Mutating an antibody Fv against a pentapeptide repeat protein

The target was a pentapeptide repeat-containing protein from Hyphomicrobiales, possibly a single domain of it: MAPFFLGNTFLPAFREANLEGADFSHCNVKTSDFSRANLALATFFGSAIDAAVFDGADLTGTIFEGASAFGYVFGKGELPPR

The starting binder was an antibody Fv: VH: QVQLQESGPGLVAPSQSLSITCTVSGFSLSSAYMNWVRQPPGKGLEWLGMIDPDGDTSYNSALKSRLSISKDNSKSQVFLKMNSLHTDDTARYYCARGHVDSKDYWGQGTTVTVSS VL: DIVLTQSPASLSASVGETVTITCRASGNIKKFVAWYQQKQGKSPQLLVYYASKLADGVPSRFSGSGSGTQYSLKINSLQPDDFGSYYCQHLGYLHTFGGGTKLEIK

The site centred on target residues Ala69 to Tyr72, where the loop residues Phe70 and Gly71 lie between two strand positions. Light Phe32 packed against Ala69 and Phe70, light Leu91 against Phe70, and heavy Val100 against Gly71, while light Tyr49, Tyr50 and Lys53 gathered around Tyr72. Polar contacts flanked this patch. Heavy Asp52 and Asp54 formed salt bridges with target Lys30, heavy Tyr33 hydrogen-bonded to target Asp50, and light Lys30 paired with target Asp55.

Residues are numbered sequentially along each chain, not by an antibody convention. All structures and binding effects here were computed, and none was measured. Each trial was built on and compared with the incumbent, the best design up to that point, initially the starting Fv.

Trial 1. Relative to the incumbent, light F32L with light L91N made a far poorer predicted binder. Phe32 in CDR-L1 and Leu91 in CDR-L3 had both rested on target Phe70, and the variant could not be placed reliably on the target. Losing an aromatic ring and putting a polar amide beside a hydrophobic group could each have contributed.

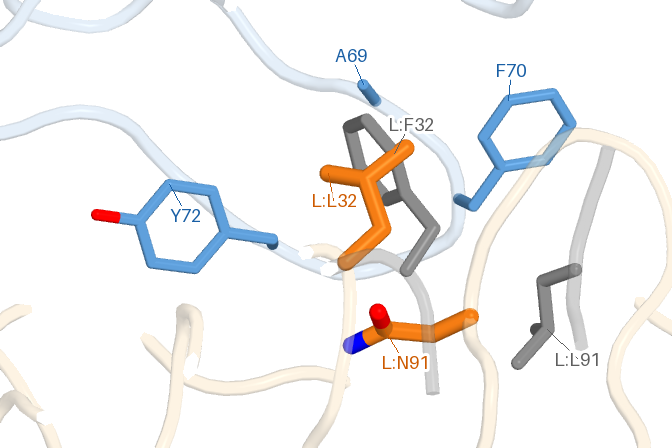
Light F32L and L91N near target Ala69, Phe70 and Tyr72, with old side chains gray, new ones orange and target residues blue. These views use one predicted model apiece and draw its polar contacts as dashes; the text goes by what most predictions agree on, which may be fewer bonds.

Trial 2. The light F32V change seemed to hurt predicted binding badly. Again no dependable complex emerged, this time from one mutation. Valine is hydrophobic but short, and probably could not cover target Ala69 and Phe70 as the flat ring had.

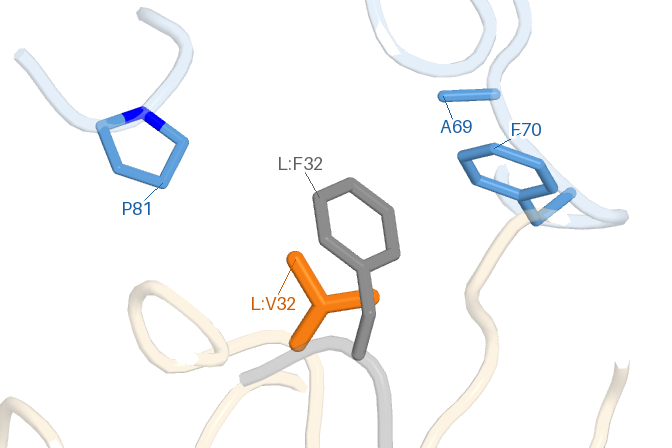
Light F32V with target Ala69, Phe70 and Pro81.

Trial 3. Owing to light F32S and light L91R, the modelled complex weakened greatly. Its geometry became uncertain. A small hydroxyl and a long, charged side chain had replaced two nonpolar partners of target Phe70, presumably a poor match for its ring, though their effects could not be separated.

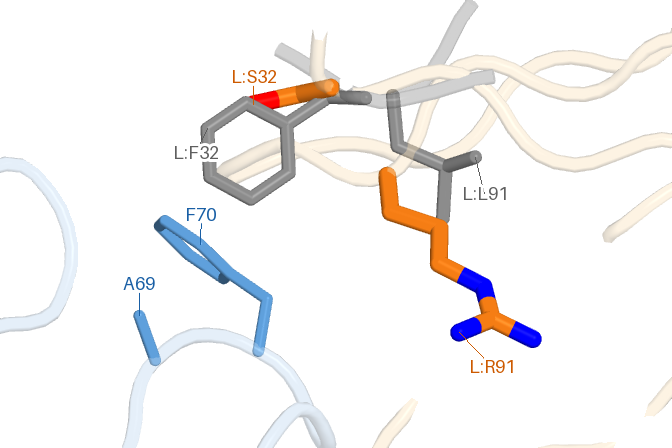
Light F32S and L91R beside target Ala69 and Phe70.

Trial 4. The heavy P53I variant showed a large loss in predicted affinity. Pro53 in CDR-H2 had made no steady target contact, yet the variant found no convincing binding position. Proline restricts the backbone, and may have held its neighbours Asp52 and Asp54 toward target Lys30.

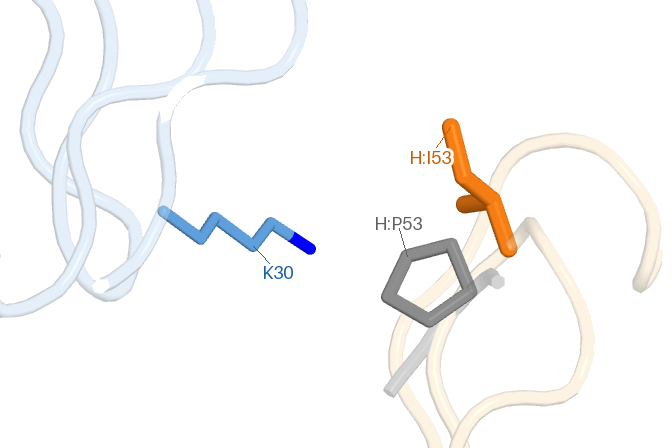
Heavy P53I and target Lys30.

Trial 5. With heavy P53A and light G92A introduced, computed affinity fell sharply. The binding arrangement was again unresolved. Alanine would also relax the proline's constraint, while a methyl group at light 92, where glycine had only grazed target Phe70, might have crowded CDR-L3. Either could have been responsible.

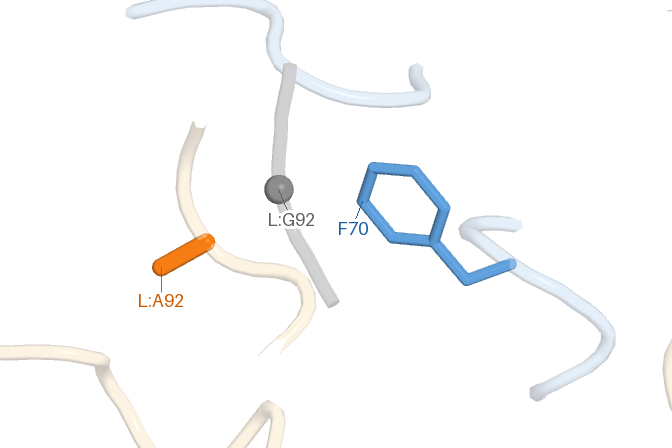
Light G92A near target Phe70, with the variant laid onto the earlier design's pose.

Trial 6. Predicted binding with heavy Y33F worsened drastically. Tyr33 in CDR-H1 had packed on target Asp50 and hydrogen-bonded to it, and the variant had no trustworthy fit. Since phenylalanine lacks only the hydroxyl, the starting arrangement probably depended on that bond.

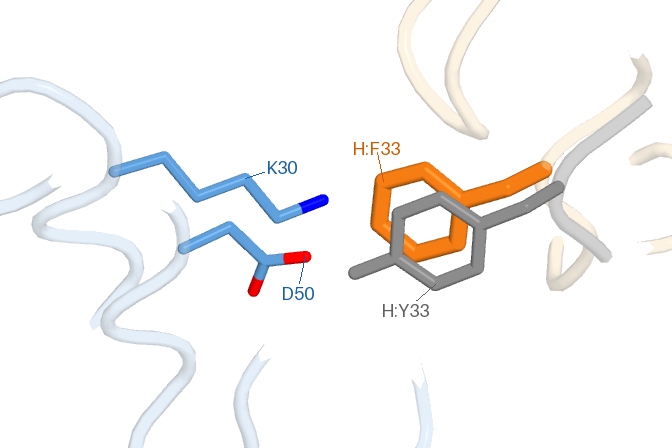
Heavy Y33F near target Lys30 and Asp50, with the variant laid onto the earlier design's pose.

Trial 7. Against the incumbent, heavy V100N with light L91V made a far better predicted binder. In CDR-H3, Val100 had simply packed on target Gly71; Asn100 hydrogen-bonded to the Phe70 backbone and packed on Tyr72. Neighbouring heavy His99 gained a bond to the same backbone, while the shorter light Val91 only brushed Phe70. Heavy Tyr33 let go of target Asp50, and heavy Asp52 of target Lys30. The grip had shifted, plausibly because an amide can satisfy exposed main-chain groups as valine cannot, but neither mutation was tested alone. Both were carried forward.

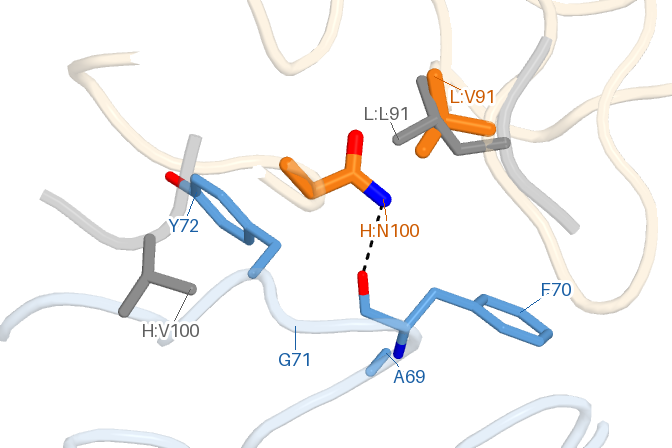
Heavy V100N and light L91V around target Ala69, Phe70, Gly71 and Tyr72, with the old binder laid onto the new pose.

Trial 8. Heavy H99F together with light Y49Q appeared to hurt in the prediction. His99 had bonded to and packed on target Phe70, whereas Phe99 made a backbone-to-backbone hydrogen bond with Tyr72. Gln49, in the light framework, still packed on Tyr72, and heavy Tyr33 reached Gly71. Heavy Asn100 lost its bond to Phe70, so the new contacts apparently failed to repay the old.

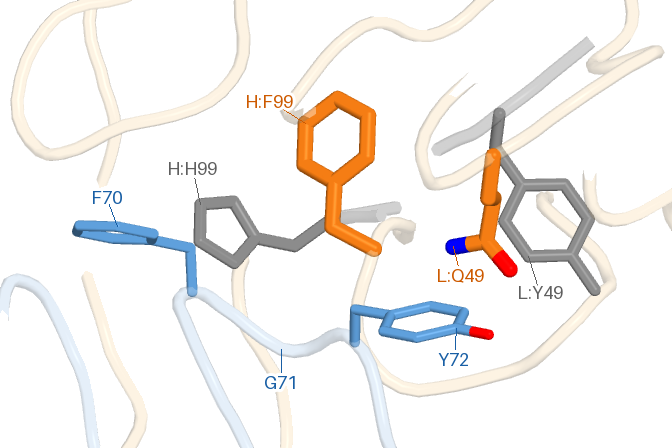
Heavy H99F and light Y49Q with target Phe70, Gly71 and Tyr72.

Trial 9. With light Y49L, the modelled complex weakened greatly. Leucine still packed on target Tyr72, but heavy His99 and Asn100 both lost their bonds to the Phe70 backbone. Heavy Tyr33 settled against Phe70 and Gly71, and heavy Asp52 regained target Lys30. The tyrosine ring may have set the angle at which CDR-H3 met the target, something mere contact from leucine or glutamine would not ensure.

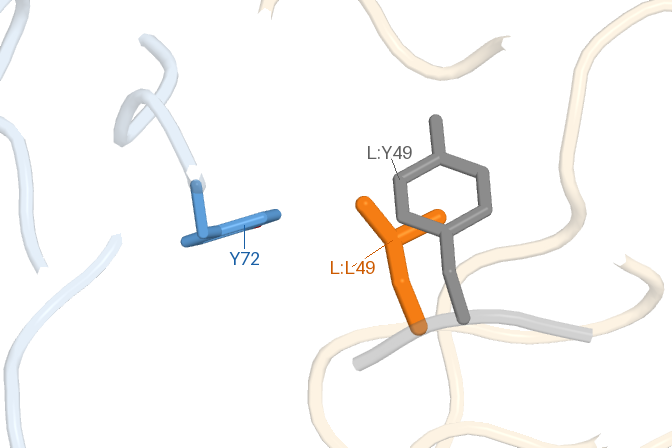
Light Y49L beside target Tyr72.

Trial 10. The variant carrying light F32Y and light K53R lost predicted affinity. Tyr32 kept target Ala69 but not Phe70. In CDR-L2, Arg53 preserved the lysine's hydrogen bond to Tyr72 and salt bridge to Glu78, but not its packing on Tyr72. Heavy Asn100 lost its backbone bond and light Lys31 left target Pro81. Restoring the heavy-chain contacts with target Asp50 and Lys30 evidently did not compensate.

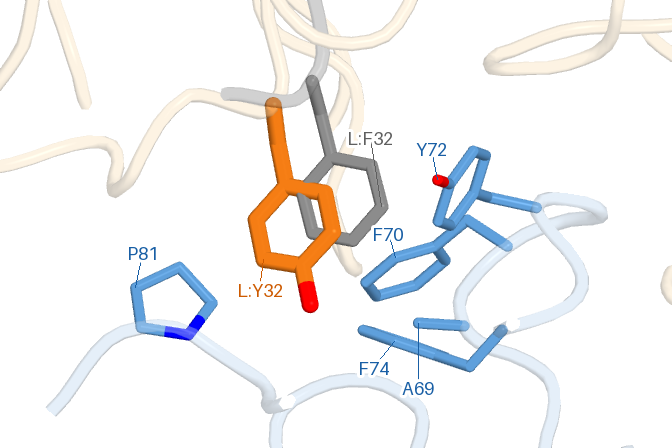
Light F32Y among target Ala69, Phe70, Tyr72, Phe74 and Pro81.

Trial 11. With heavy H99M introduced, computed affinity fell. Methionine made no lasting target contact where histidine had bonded to and packed on Phe70. Heavy Asn100 also lost Phe70 and Tyr72, while heavy Tyr33 picked up Asp50, Phe70 and Gly71. As with phenylalanine, a nonpolar residue here may have unsettled the adjacent asparagine.

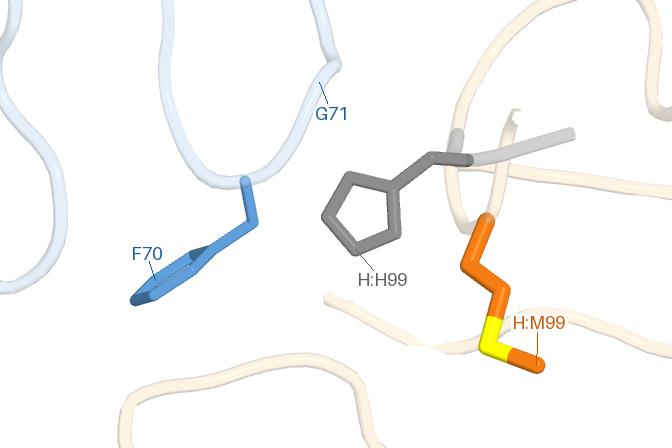
Heavy H99M near target Phe70 and Gly71.

Trial 12. Predicted binding with light F32Y alone worsened. Tyrosine packed on target Ala69 and Phe70 just as phenylalanine had, so the contacts did not explain the loss. Perhaps the hydroxyl was costly to bury without a partner.

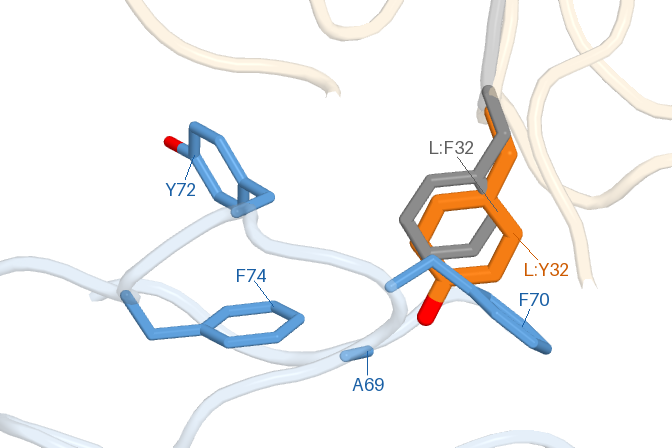
Light F32Y with target Ala69, Phe70, Tyr72 and Phe74.

Trial 13. Compared with the incumbent, heavy Y33T plus heavy T57I gave a better predicted binder. Neither position, in CDR-H1 and CDR-H2 respectively, touched the target consistently before or after. Heavy Asn100 gained packing on Gly71 but lost its Phe70 bond, leaving the improvement without a clear explanation. Tyr33 had apparently become dispensable once it no longer held target Asp50. Both mutations were kept.

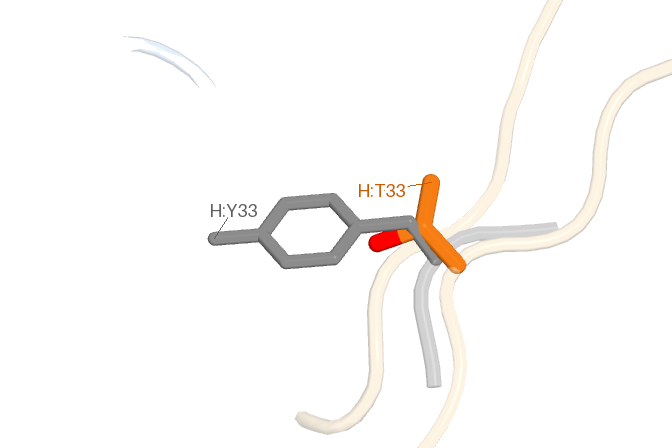
Heavy Y33T, with no target residue close enough to be drawn.

Trial 14. The heavy G98L change seemed to help predicted binding. Neither glycine nor leucine made steady target contact, but heavy Asn100 recovered its bond to the Phe70 backbone, while heavy His99 withdrew from Phe70 and Gly71. Replacing a flexible glycine may have steadied CDR-H3 in a shape that presented the asparagine well. Leu98 joined the incumbent.

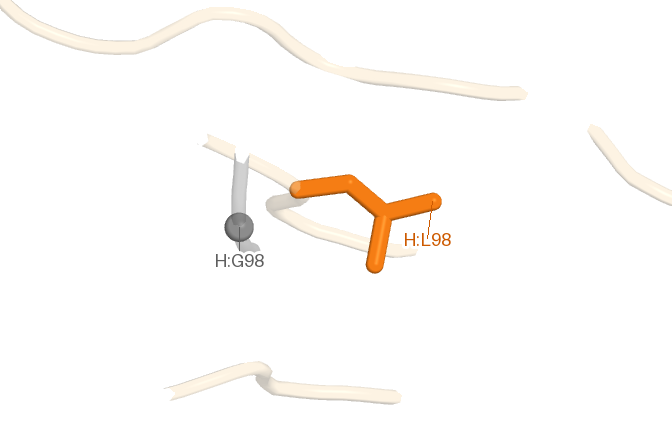
Heavy G98L, with no target residue near enough to show.

Trial 15. Owing to light F32Y, now on this newer background, the modelled complex weakened severely. The ring still packed on target Ala69 and Phe70, but heavy Asn100 lost both its backbone bond and its packing on Gly71. The hydroxyl may have nudged the target away from CDR-H3, a costlier shift with His99 no longer engaged.

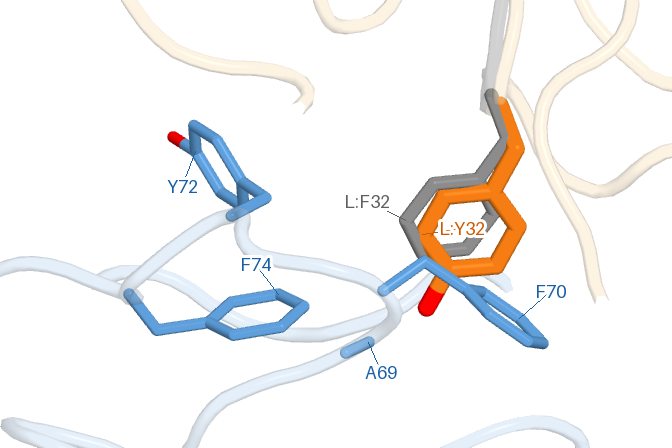
Light F32Y alongside target Ala69, Phe70, Tyr72 and Phe74.

The best design came from trial 14 and combined heavy Y33T, T57I, G98L and V100N with light L91V. It was predicted to bind far better than the start, with a confidently modelled interface.

Its sequence was: VH: QVQLQESGPGLVAPSQSLSITCTVSGFSLSSATMNWVRQPPGKGLEWLGMIDPDGDISYNSALKSRLSISKDNSKSQVFLKMNSLHTDDTARYYCARLHNDSKDYWGQGTTVTVSS VL: DIVLTQSPASLSASVGETVTITCRASGNIKKFVAWYQQKQGKSPQLLVYYASKLADGVPSRFSGSGSGTQYSLKINSLQPDDFGSYYCQHVGYLHTFGGGTKLEIK

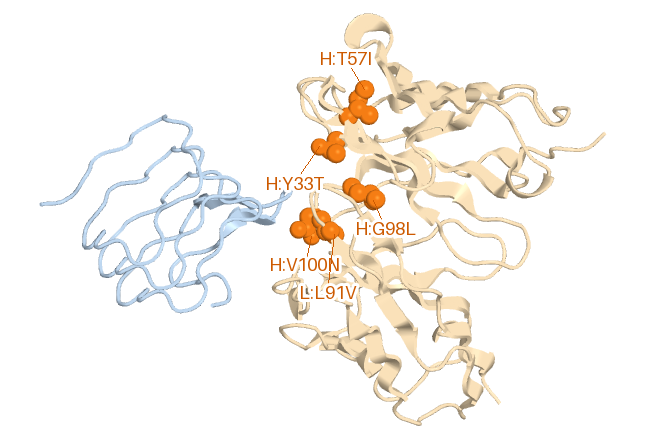
The whole final complex, with the target pale blue, the binder pale orange and side chains that differ from the start as orange spheres.

Overall, the predictions favored aromatic packing around target Phe70 and Tyr72, joined to a polar contact with the backbone between them. The light chain carried most of the final interface: Phe32 on Ala69 and Phe70, Tyr93 on Thr31, Ala51 and Phe70, Tyr49 on Tyr72, and Tyr50 on Tyr72 and Phe74. At the rim, light Lys30 and Lys53 paired with target Asp55 and Glu78, and light Lys31 packed on Pro81. The heavy chain supplied Asn100, bonded to the Phe70 backbone and packed on Gly71, with histidine preferred at 99 and leucine at 98. The early contacts of heavy Tyr33 and Asp52 with target Asp50 and Lys30 proved expendable once this arrangement formed.

The predictions disfavored smaller residues or an added hydroxyl at light 32, loss of the ring at light 49, and nonpolar replacements at heavy 99. They also argued for keeping heavy Pro53 and avoiding polar residues at light 91, although those were tested only on the starting design, and the latter only alongside changes at light 32.